Researcher: The target is a carrier domain-containing protein from Actinomycetes, with this sequence: MNATLDELCSILMELGARQDELTPGSRLRSGLGLDSTETAQLELEIEERLHTQVDLWDRHDYSLAELAELVDGEAETEDRDEHRATGGGTR

The starting binder is a nanobody: DVQLVESGGGLVQPGGSLRLSCAASGFTSYIAFMGWFRQAPGKEREFIGGIDVGDGRTYYAVSVKGRFTISRDNSKNTLYLQMNSLRPEDTAVYYCAAFVPSSYTKQVNTAYWGQGTLVTVSS

Predicted complex (target, then binder):
Amino acid sequence: MNATLDELCSILMELGARQDELTPGSRLRSGLGLDSTETAQLELEIEERLHTQVDLWDRHDYSLAELAELVDGEAETEDRDEHRATGGGTR
Amino acid sequence: DVQLVESGGGLVQPGGSLRLSCAASGFTSYIAFMGWFRQAPGKEREFIGGIDVGDGRTYYAVSVKGRFTISRDNSKNTLYLQMNSLRPEDTAVYYCAAFVPSSYTKQVNTAYWGQGTLVTVSS
Repeated sequence: MNATLDELCSILMELGARQDELTPGSRLRSGLGLDSTETAQLELEIEERLHTQVDLWDRHDYSLAELAELVDGEAETEDRDEHRATGGGTR
Repeated sequence: DVQLVESGGGLVQPGGSLRLSCAASGFTSYIAFMGWFRQAPGKEREFIGGIDVGDGRTYYAVSVKGRFTISRDNSKNTLYLQMNSLRPEDTAVYYCAAFVPSSYTKQVNTAYWGQGTLVTVSS
């Protein structure tokens, strides 16, 4: 299981989601029914626990898999840039 | 016509305070959540806190917790942001947003945004 996906599921269960509702294909809005308060809490927890800023206030209804990829992509980009920096412009 | 208008921005010294207001008008649907966002030059817009209109609970980003207070007038369409112990890093355009449940779709909310008010924290 993806470690980022595991942490996202943990956050969502703390917000009241049932474990049996949490699959990689579950959509935050249409599937899990997150309201604006829960969206705020999720975004704040991702920043605090996963150290990644994501914009959950746009119109895209992310699946858990999509959100995990977004979070991992930000971390991957930072790690790649650190290892491959050629003139500094990242981070 | 739905409208959010922020006011109260200005120049203030470090350690100072400002109170921002956000006047909401033209809403015919229930507002579920109202929030404050900010955008500093060259940075992405940051959610700094909000209030659940139904139960009055407030939420704050770590960067402002303990220094900023969000409140809403029960009889008014006005959201407030009290900013204390201001730092140069708080310099940004501050935006108010209101989130309304969509009656047509399963999406939880439709977002409406104000035009912003500038806060500058500098000696």

Where do they meet?

Modeller: Mainly along a target helix bearing Ser36, Thr37, Ala40, Gln41 and Leu44, and at the target's loop residue Trp57. All three binder CDRs take part, along with framework residues Phe37 and Phe47. Numbering is sequential along each chain and follows no antibody scheme. All structures and binding effects here are computed, and only experiments could confirm them.

Researcher: What does the first step, F33T in CDR1, do?

Modeller: It is predicted to be very damaging. The binder's Phe33 lies against target Ser36, Thr37 and Ala40, and with threonine no reliable binding arrangement emerges. These small target side chains probably leave room for a broad ring to lie along the helix, a surface threonine cannot cover.

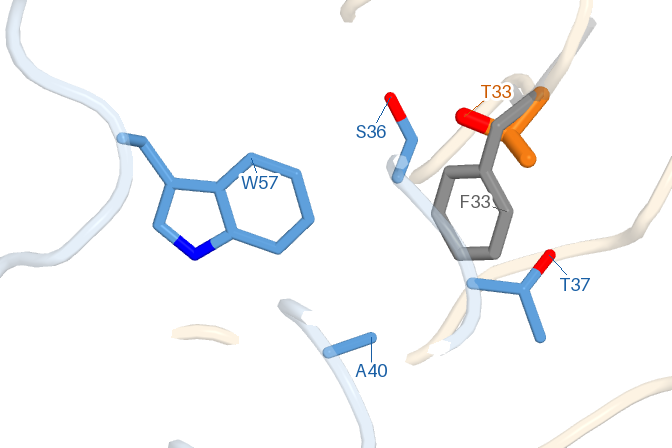
F33T overlaid on the earlier pose, with the old side chain gray, the new one orange, and target Ser36, Thr37, Ala40 and Trp57 blue. In every panel, a dashed line is a polar contact in that particular model; a bond that most other predictions lack is treated as absent in the text.

Researcher: What about D52H in CDR2 with F99I in CDR3?

Modeller: That is a poorer predicted binder than the start. The binder's Asp52 hydrogen-bonds to target Thr37, while its Phe99 rests against Ser36 and Trp57. The variant, whose placement is uncertain, gives up both a carboxylate suited to a hydroxyl and a ring suited to tryptophan. Either loss could matter.

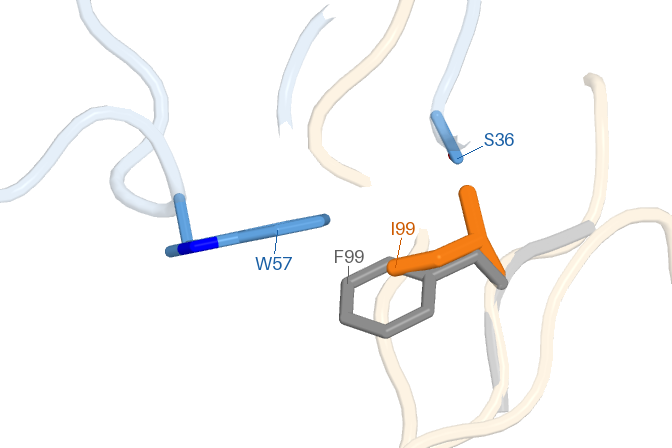
F99I overlaid on the earlier pose, beside target Ser36 and Trp57.

Researcher: And D52Q with F99N, at the same positions?

Modeller: The modelled interaction gets much weaker, and no dependable pose remains. Glutamine is longer than aspartate and uncharged, while asparagine offers target Trp57 little nonpolar surface. Isoleucine at least keeps position 99 hydrophobic, which might explain the previous step's smaller loss, though position 52 differs too.

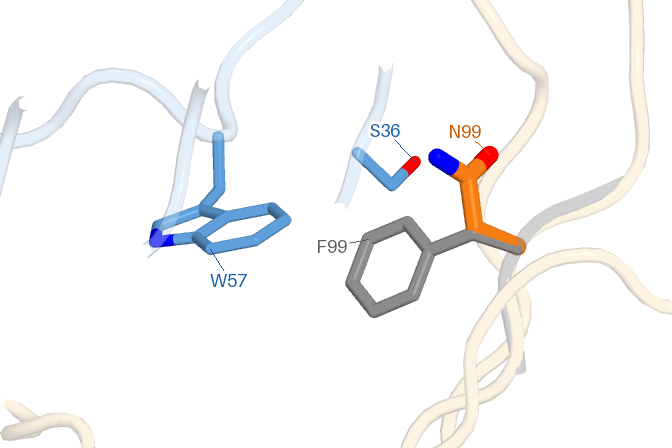
F99N on the earlier pose, with target Ser36 and Trp57.

Researcher: How does F33M fare alongside Y59Q in CDR2?

Modeller: It is far inferior to the start by the score. The binder's Tyr59 covers target Thr37 and Gln41, next to the patch under Phe33. Replacing both rings with flexible chains plausibly loosens the fit along the helix, but the variant cannot be placed reliably and the two effects cannot be separated.

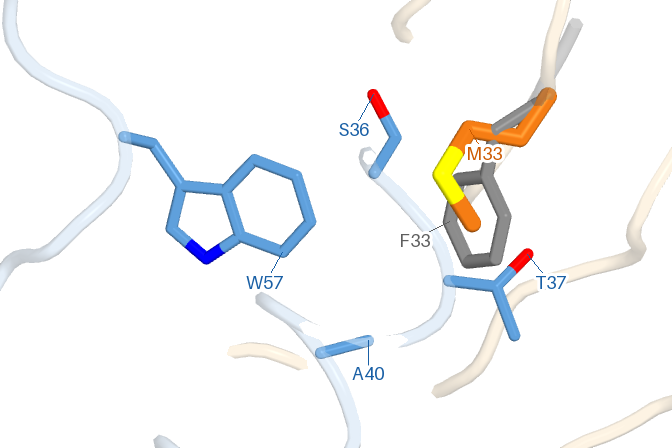
F33M on the earlier pose, facing target Ser36, Thr37, Ala40 and Trp57.

Researcher: What happens with F33L alone?

Modeller: It is predicted to be damaging, so the start remains the best design so far. The pose is again uncertain, although the loss is smaller than with threonine. Leucine's hydrophobic bulk may partly replace the ring against target Ser36, Thr37 and Ala40, without matching its flat shape.

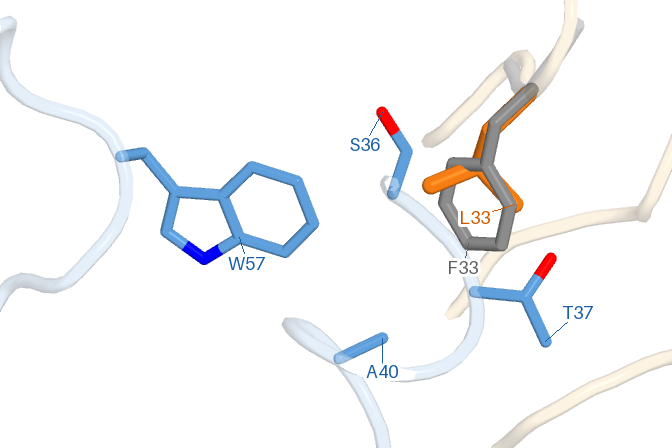
F33L on the earlier pose, near target Ser36, Thr37, Ala40 and Trp57.

Researcher: What comes of Y30R in CDR1 with K106G in CDR3?

Modeller: This is a better predicted binder and becomes the best design so far. Position 30 has no consistent target contact before or after. The binder's Lys106 only grazes target Arg29, Gly106 makes no steady contact, and the binder shifts on the target. Removing a positive charge near arginine, or freeing the loop's backbone, might help, but the contacts don't explain the gain or assign it to either substitution.

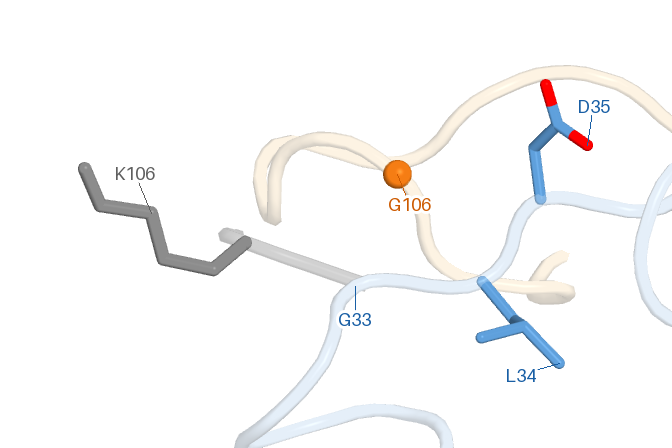
K106G with the old binder overlaid on the new pose, near target Gly33, Leu34 and Asp35.

Researcher: With those carried forward, what does Q107N in CDR3 do?

Modeller: It is predicted to be tolerated, with essentially no change, and isn't kept. The shorter amide loses Gln107's faint contact with target Arg29, while the binder's Phe47 picks up target Glu43. These differences may be minor or may cancel.

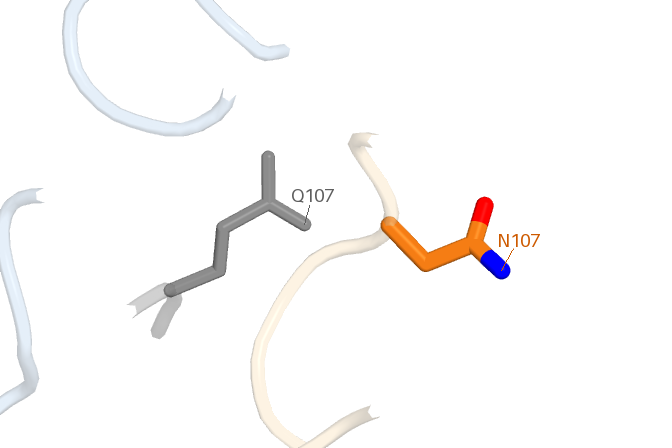
Q107N with the old binder overlaid on the new pose and no target residue close enough to draw.

Researcher: And N109W, also in CDR3?

Modeller: The modelled interaction gets stronger, making this the best design so far. The binder's Asn109 hydrogen-bonds to target Ser36 in the starting design, but has no steady partner in the shifted pose. Trp109 reaches target Arg29, Asp35, Ser36 and Trp57, and the neighbouring binder residue Val108 gains contact with Gly33 and Leu34. The large indole probably fills space between the target's loops and helix that asparagine leaves open.

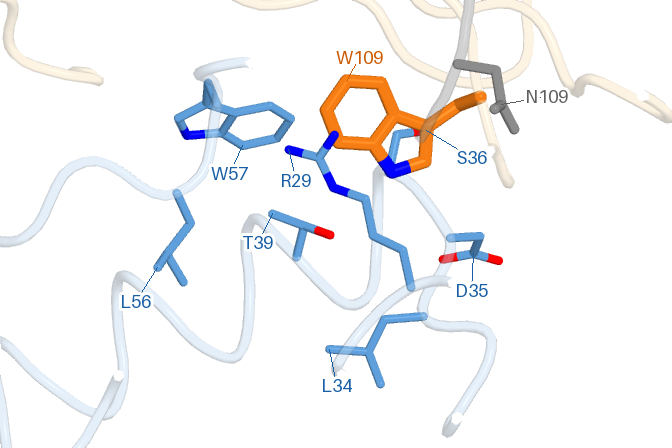
N109W among target Arg29, Asp35, Ser36, Trp57 and their neighbours.

Researcher: On that design, what is the effect of D52I with Y59E?

Modeller: The pair gives a much poorer predicted binder, without a trustworthy pose. Isoleucine's side chain cannot hydrogen-bond to target Thr37, and glutamate puts a charge where tyrosine's ring covers Thr37 and Gln41. Disturbing both of these partners of Thr37 is a likely cause.

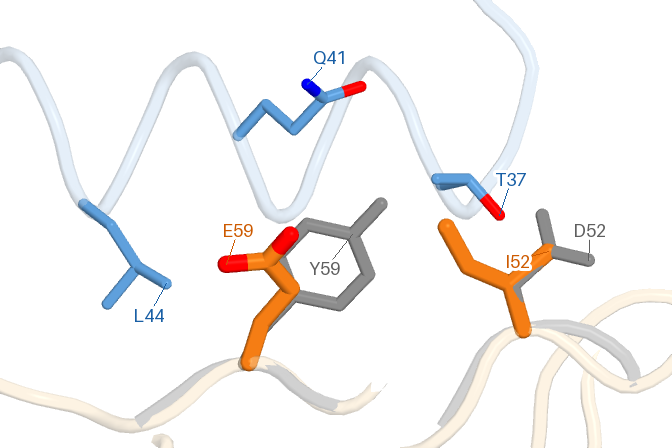
D52I and Y59E on the earlier pose, with target Thr37, Gln41 and Leu44.

Researcher: How about F33T with F99H?

Modeller: By the score, it is far inferior to the best design so far. The binder's two phenylalanines flank target Ser36, and the variant's contacts cannot be assigned with confidence. Histidine keeps a ring, though a smaller, more polar one. Since F33T alone is very damaging in the starting design, this says little about histidine.

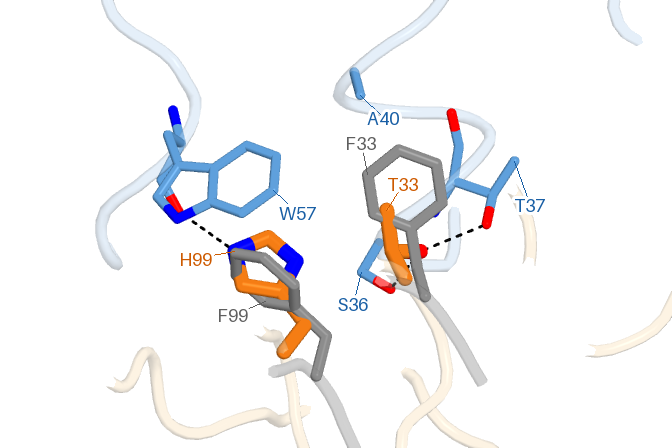
F33T and F99H beside target Ser36, Thr37, Ala40 and Trp57.

Researcher: And Y59K with F99L?

Modeller: Together they are predicted to be severely damaging, and the binding geometry is left unresolved. Lysine lacks the flat face that Tyr59 presents to target Thr37 and Gln41, and leucine offers Trp57 no aromatic partner. Lost ring packing is a reasonable explanation, though each position's share is unknown.

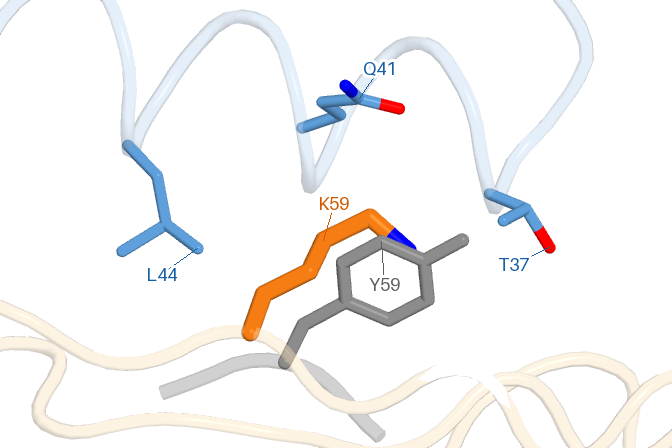
Y59K near target Thr37, Gln41 and Leu44.

Researcher: What does D52H do by itself?

Modeller: The modelled interaction becomes far weaker. The binder's Asp52 both touches and hydrogen-bonds to target Thr37, whereas histidine yields no convincing pose, perhaps because its bulkier ring cannot match that geometry. The drop is larger than for D52H with F99I, but the parent designs differ, so that doesn't show that isoleucine compensates.

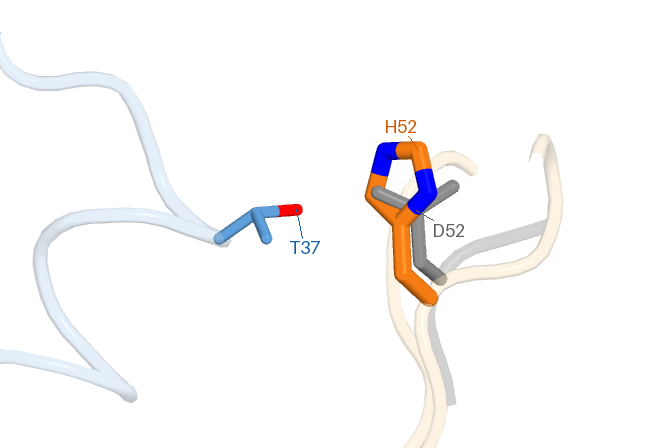
D52H next to target Thr37.

Researcher: What about G106A with W109R?

Modeller: That variant is a far poorer predicted binder and has no clear placement. The binder's Gly106 now brushes target Arg29, Ser30 and Asp61, where even a methyl group might crowd. Arginine at 109 removes the indole's broad packing and could put a positive charge beside target Arg29. Either may be responsible.

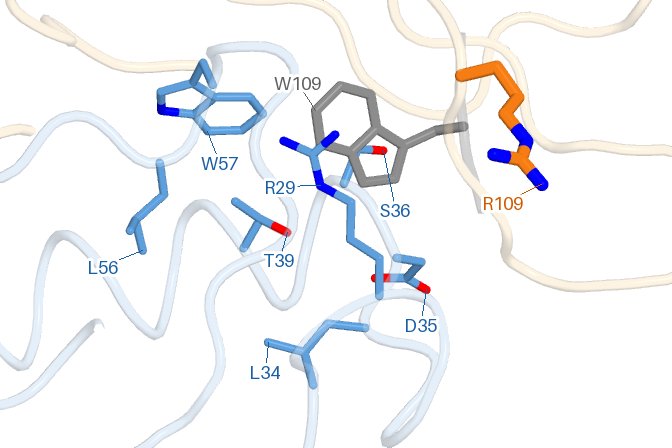
W109R on the earlier pose, among target residues including Arg29, Asp35, Ser36 and Trp57.

Researcher: How does D52S compare?

Modeller: It is greatly inferior by the score, with no reliable pose. Serine can form hydrogen bonds, but is shorter than aspartate and neutral. Taken with the other replacements here, this suggests that target Thr37 needs the carboxylate's particular reach or charge, and that polarity alone is insufficient.

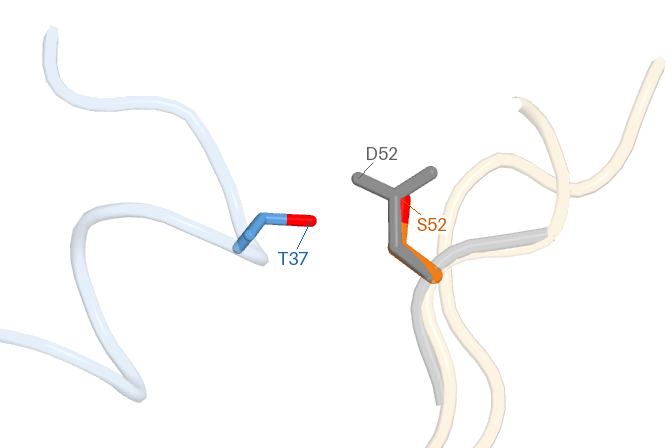
D52S on the earlier pose, beside target Thr37.

Researcher: And F33T paired with F99M?

Modeller: This step is predicted to be highly damaging, and the new contacts are uncertain. Methionine is hydrophobic but may cover target Ser36 and Trp57 less well than a rigid ring. However, losing the binder's Phe33 from the helix could account for the whole result.

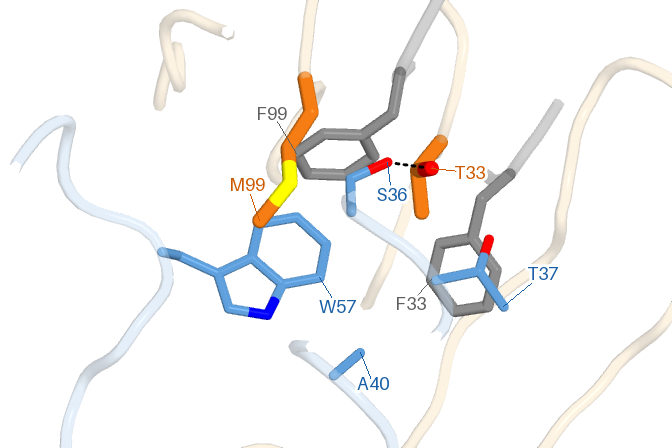
F33T and F99M with target Ser36, Thr37, Ala40 and Trp57.

Researcher: What follows from A32D in CDR1 with V108P in CDR3?

Modeller: The pair is predicted to be advantageous and gives the best design so far. The binder's Ala32 skims target Ser36, and Asp32 lightly touches Thr37 as well. Pro108 keeps valine's contacts with target Arg29, Gly33 and Leu34 but drops Asp35. Nearby, the binder's Gly106 gains a backbone-to-backbone hydrogen bond with target Ser30, and its Gln107 hydrogen-bonds to Arg29, although its Phe47 leaves Trp57. Proline may hold CDR3 in a shape suited to those bonds, but neither substitution is tested alone.

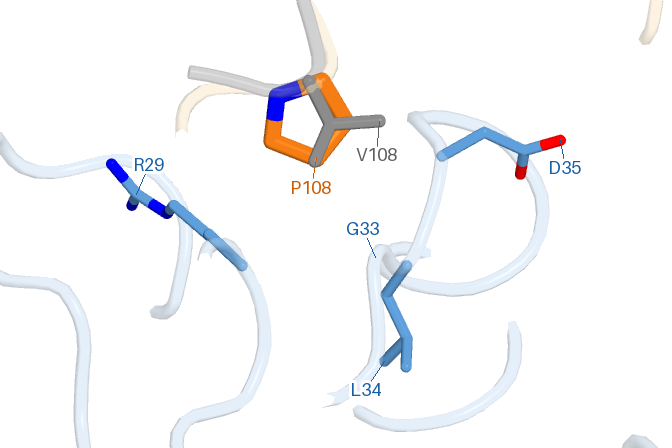
V108P against target Arg29, Gly33, Leu34 and Asp35.

Researcher: From there, what does F33T with P108Y do?

Modeller: The modelled interaction gets much weaker, and the pair isn't kept. No dependable pose emerges. Tyrosine removes proline's backbone constraint and may be too large beside target Arg29, Gly33 and Leu34, but losing the Phe33 ring could again be enough.

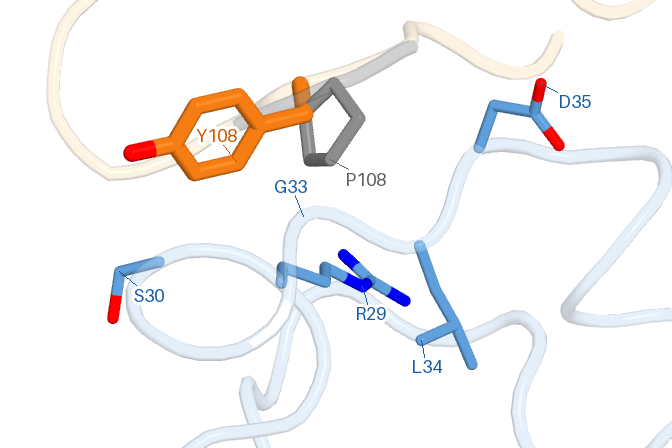
P108Y near target Arg29, Ser30, Gly33, Leu34 and Asp35.

Researcher: Which design is best overall?

Modeller: The one carrying Y30R, A32D, K106G, V108P and N109W. It is a far better predicted binder than the start, with a confidently modelled interface. Its sequence is: DVQLVESGGGLVQPGGSLRLSCAASGFTSRIDFMGWFRQAPGKEREFIGGIDVGDGRTYYAVSVKGRFTISRDNSKNTLYLQMNSLRPEDTAVYYCAAFVPSSYTGQPWTAYWGQGTLVTVSS

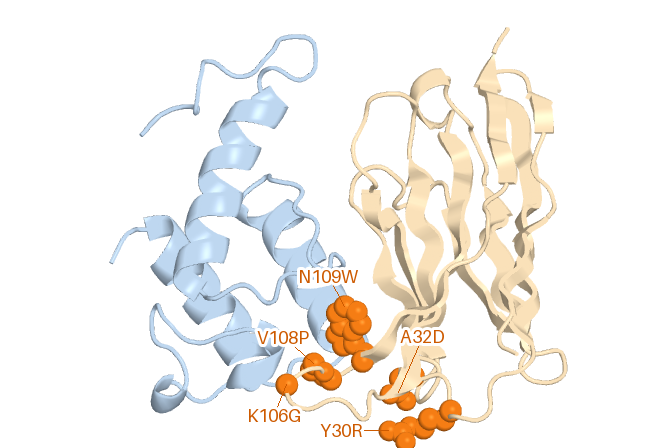
The whole final complex, with the target pale blue, the binder pale orange and side chains that differ from the start as orange spheres.

Researcher: So what does this target want from a binder?

Modeller: The predictions favor aromatic rings at binder positions 33, 59 and 99, covering the target's helix and Trp57, with aspartate at 52 bonding to Thr37. Against the target's loop from Arg29 to Asp35, they favor tryptophan at 109, accompanied by Gly106, Gln107 and Pro108. The evidence is most direct for Phe33, Asp52 and Trp109, which single substitutions isolate.

The framework adds modelled contacts that no step tests: binder Phe37 on target Trp57, Phe47 on Ala40 and Leu44, Arg45 in a salt bridge with Asp55, and Glu46 hydrogen-bonded to Gln53. The binder's Glu44 sits near target Glu74, a possible repulsion.

The predictions argue against replacing Phe33 with a smaller or nonaromatic side chain, or exchanging Asp52 even for another polar residue. With less certainty, since the evidence comes from pairs, they also argue against giving up the rings at 59, 99 and 109.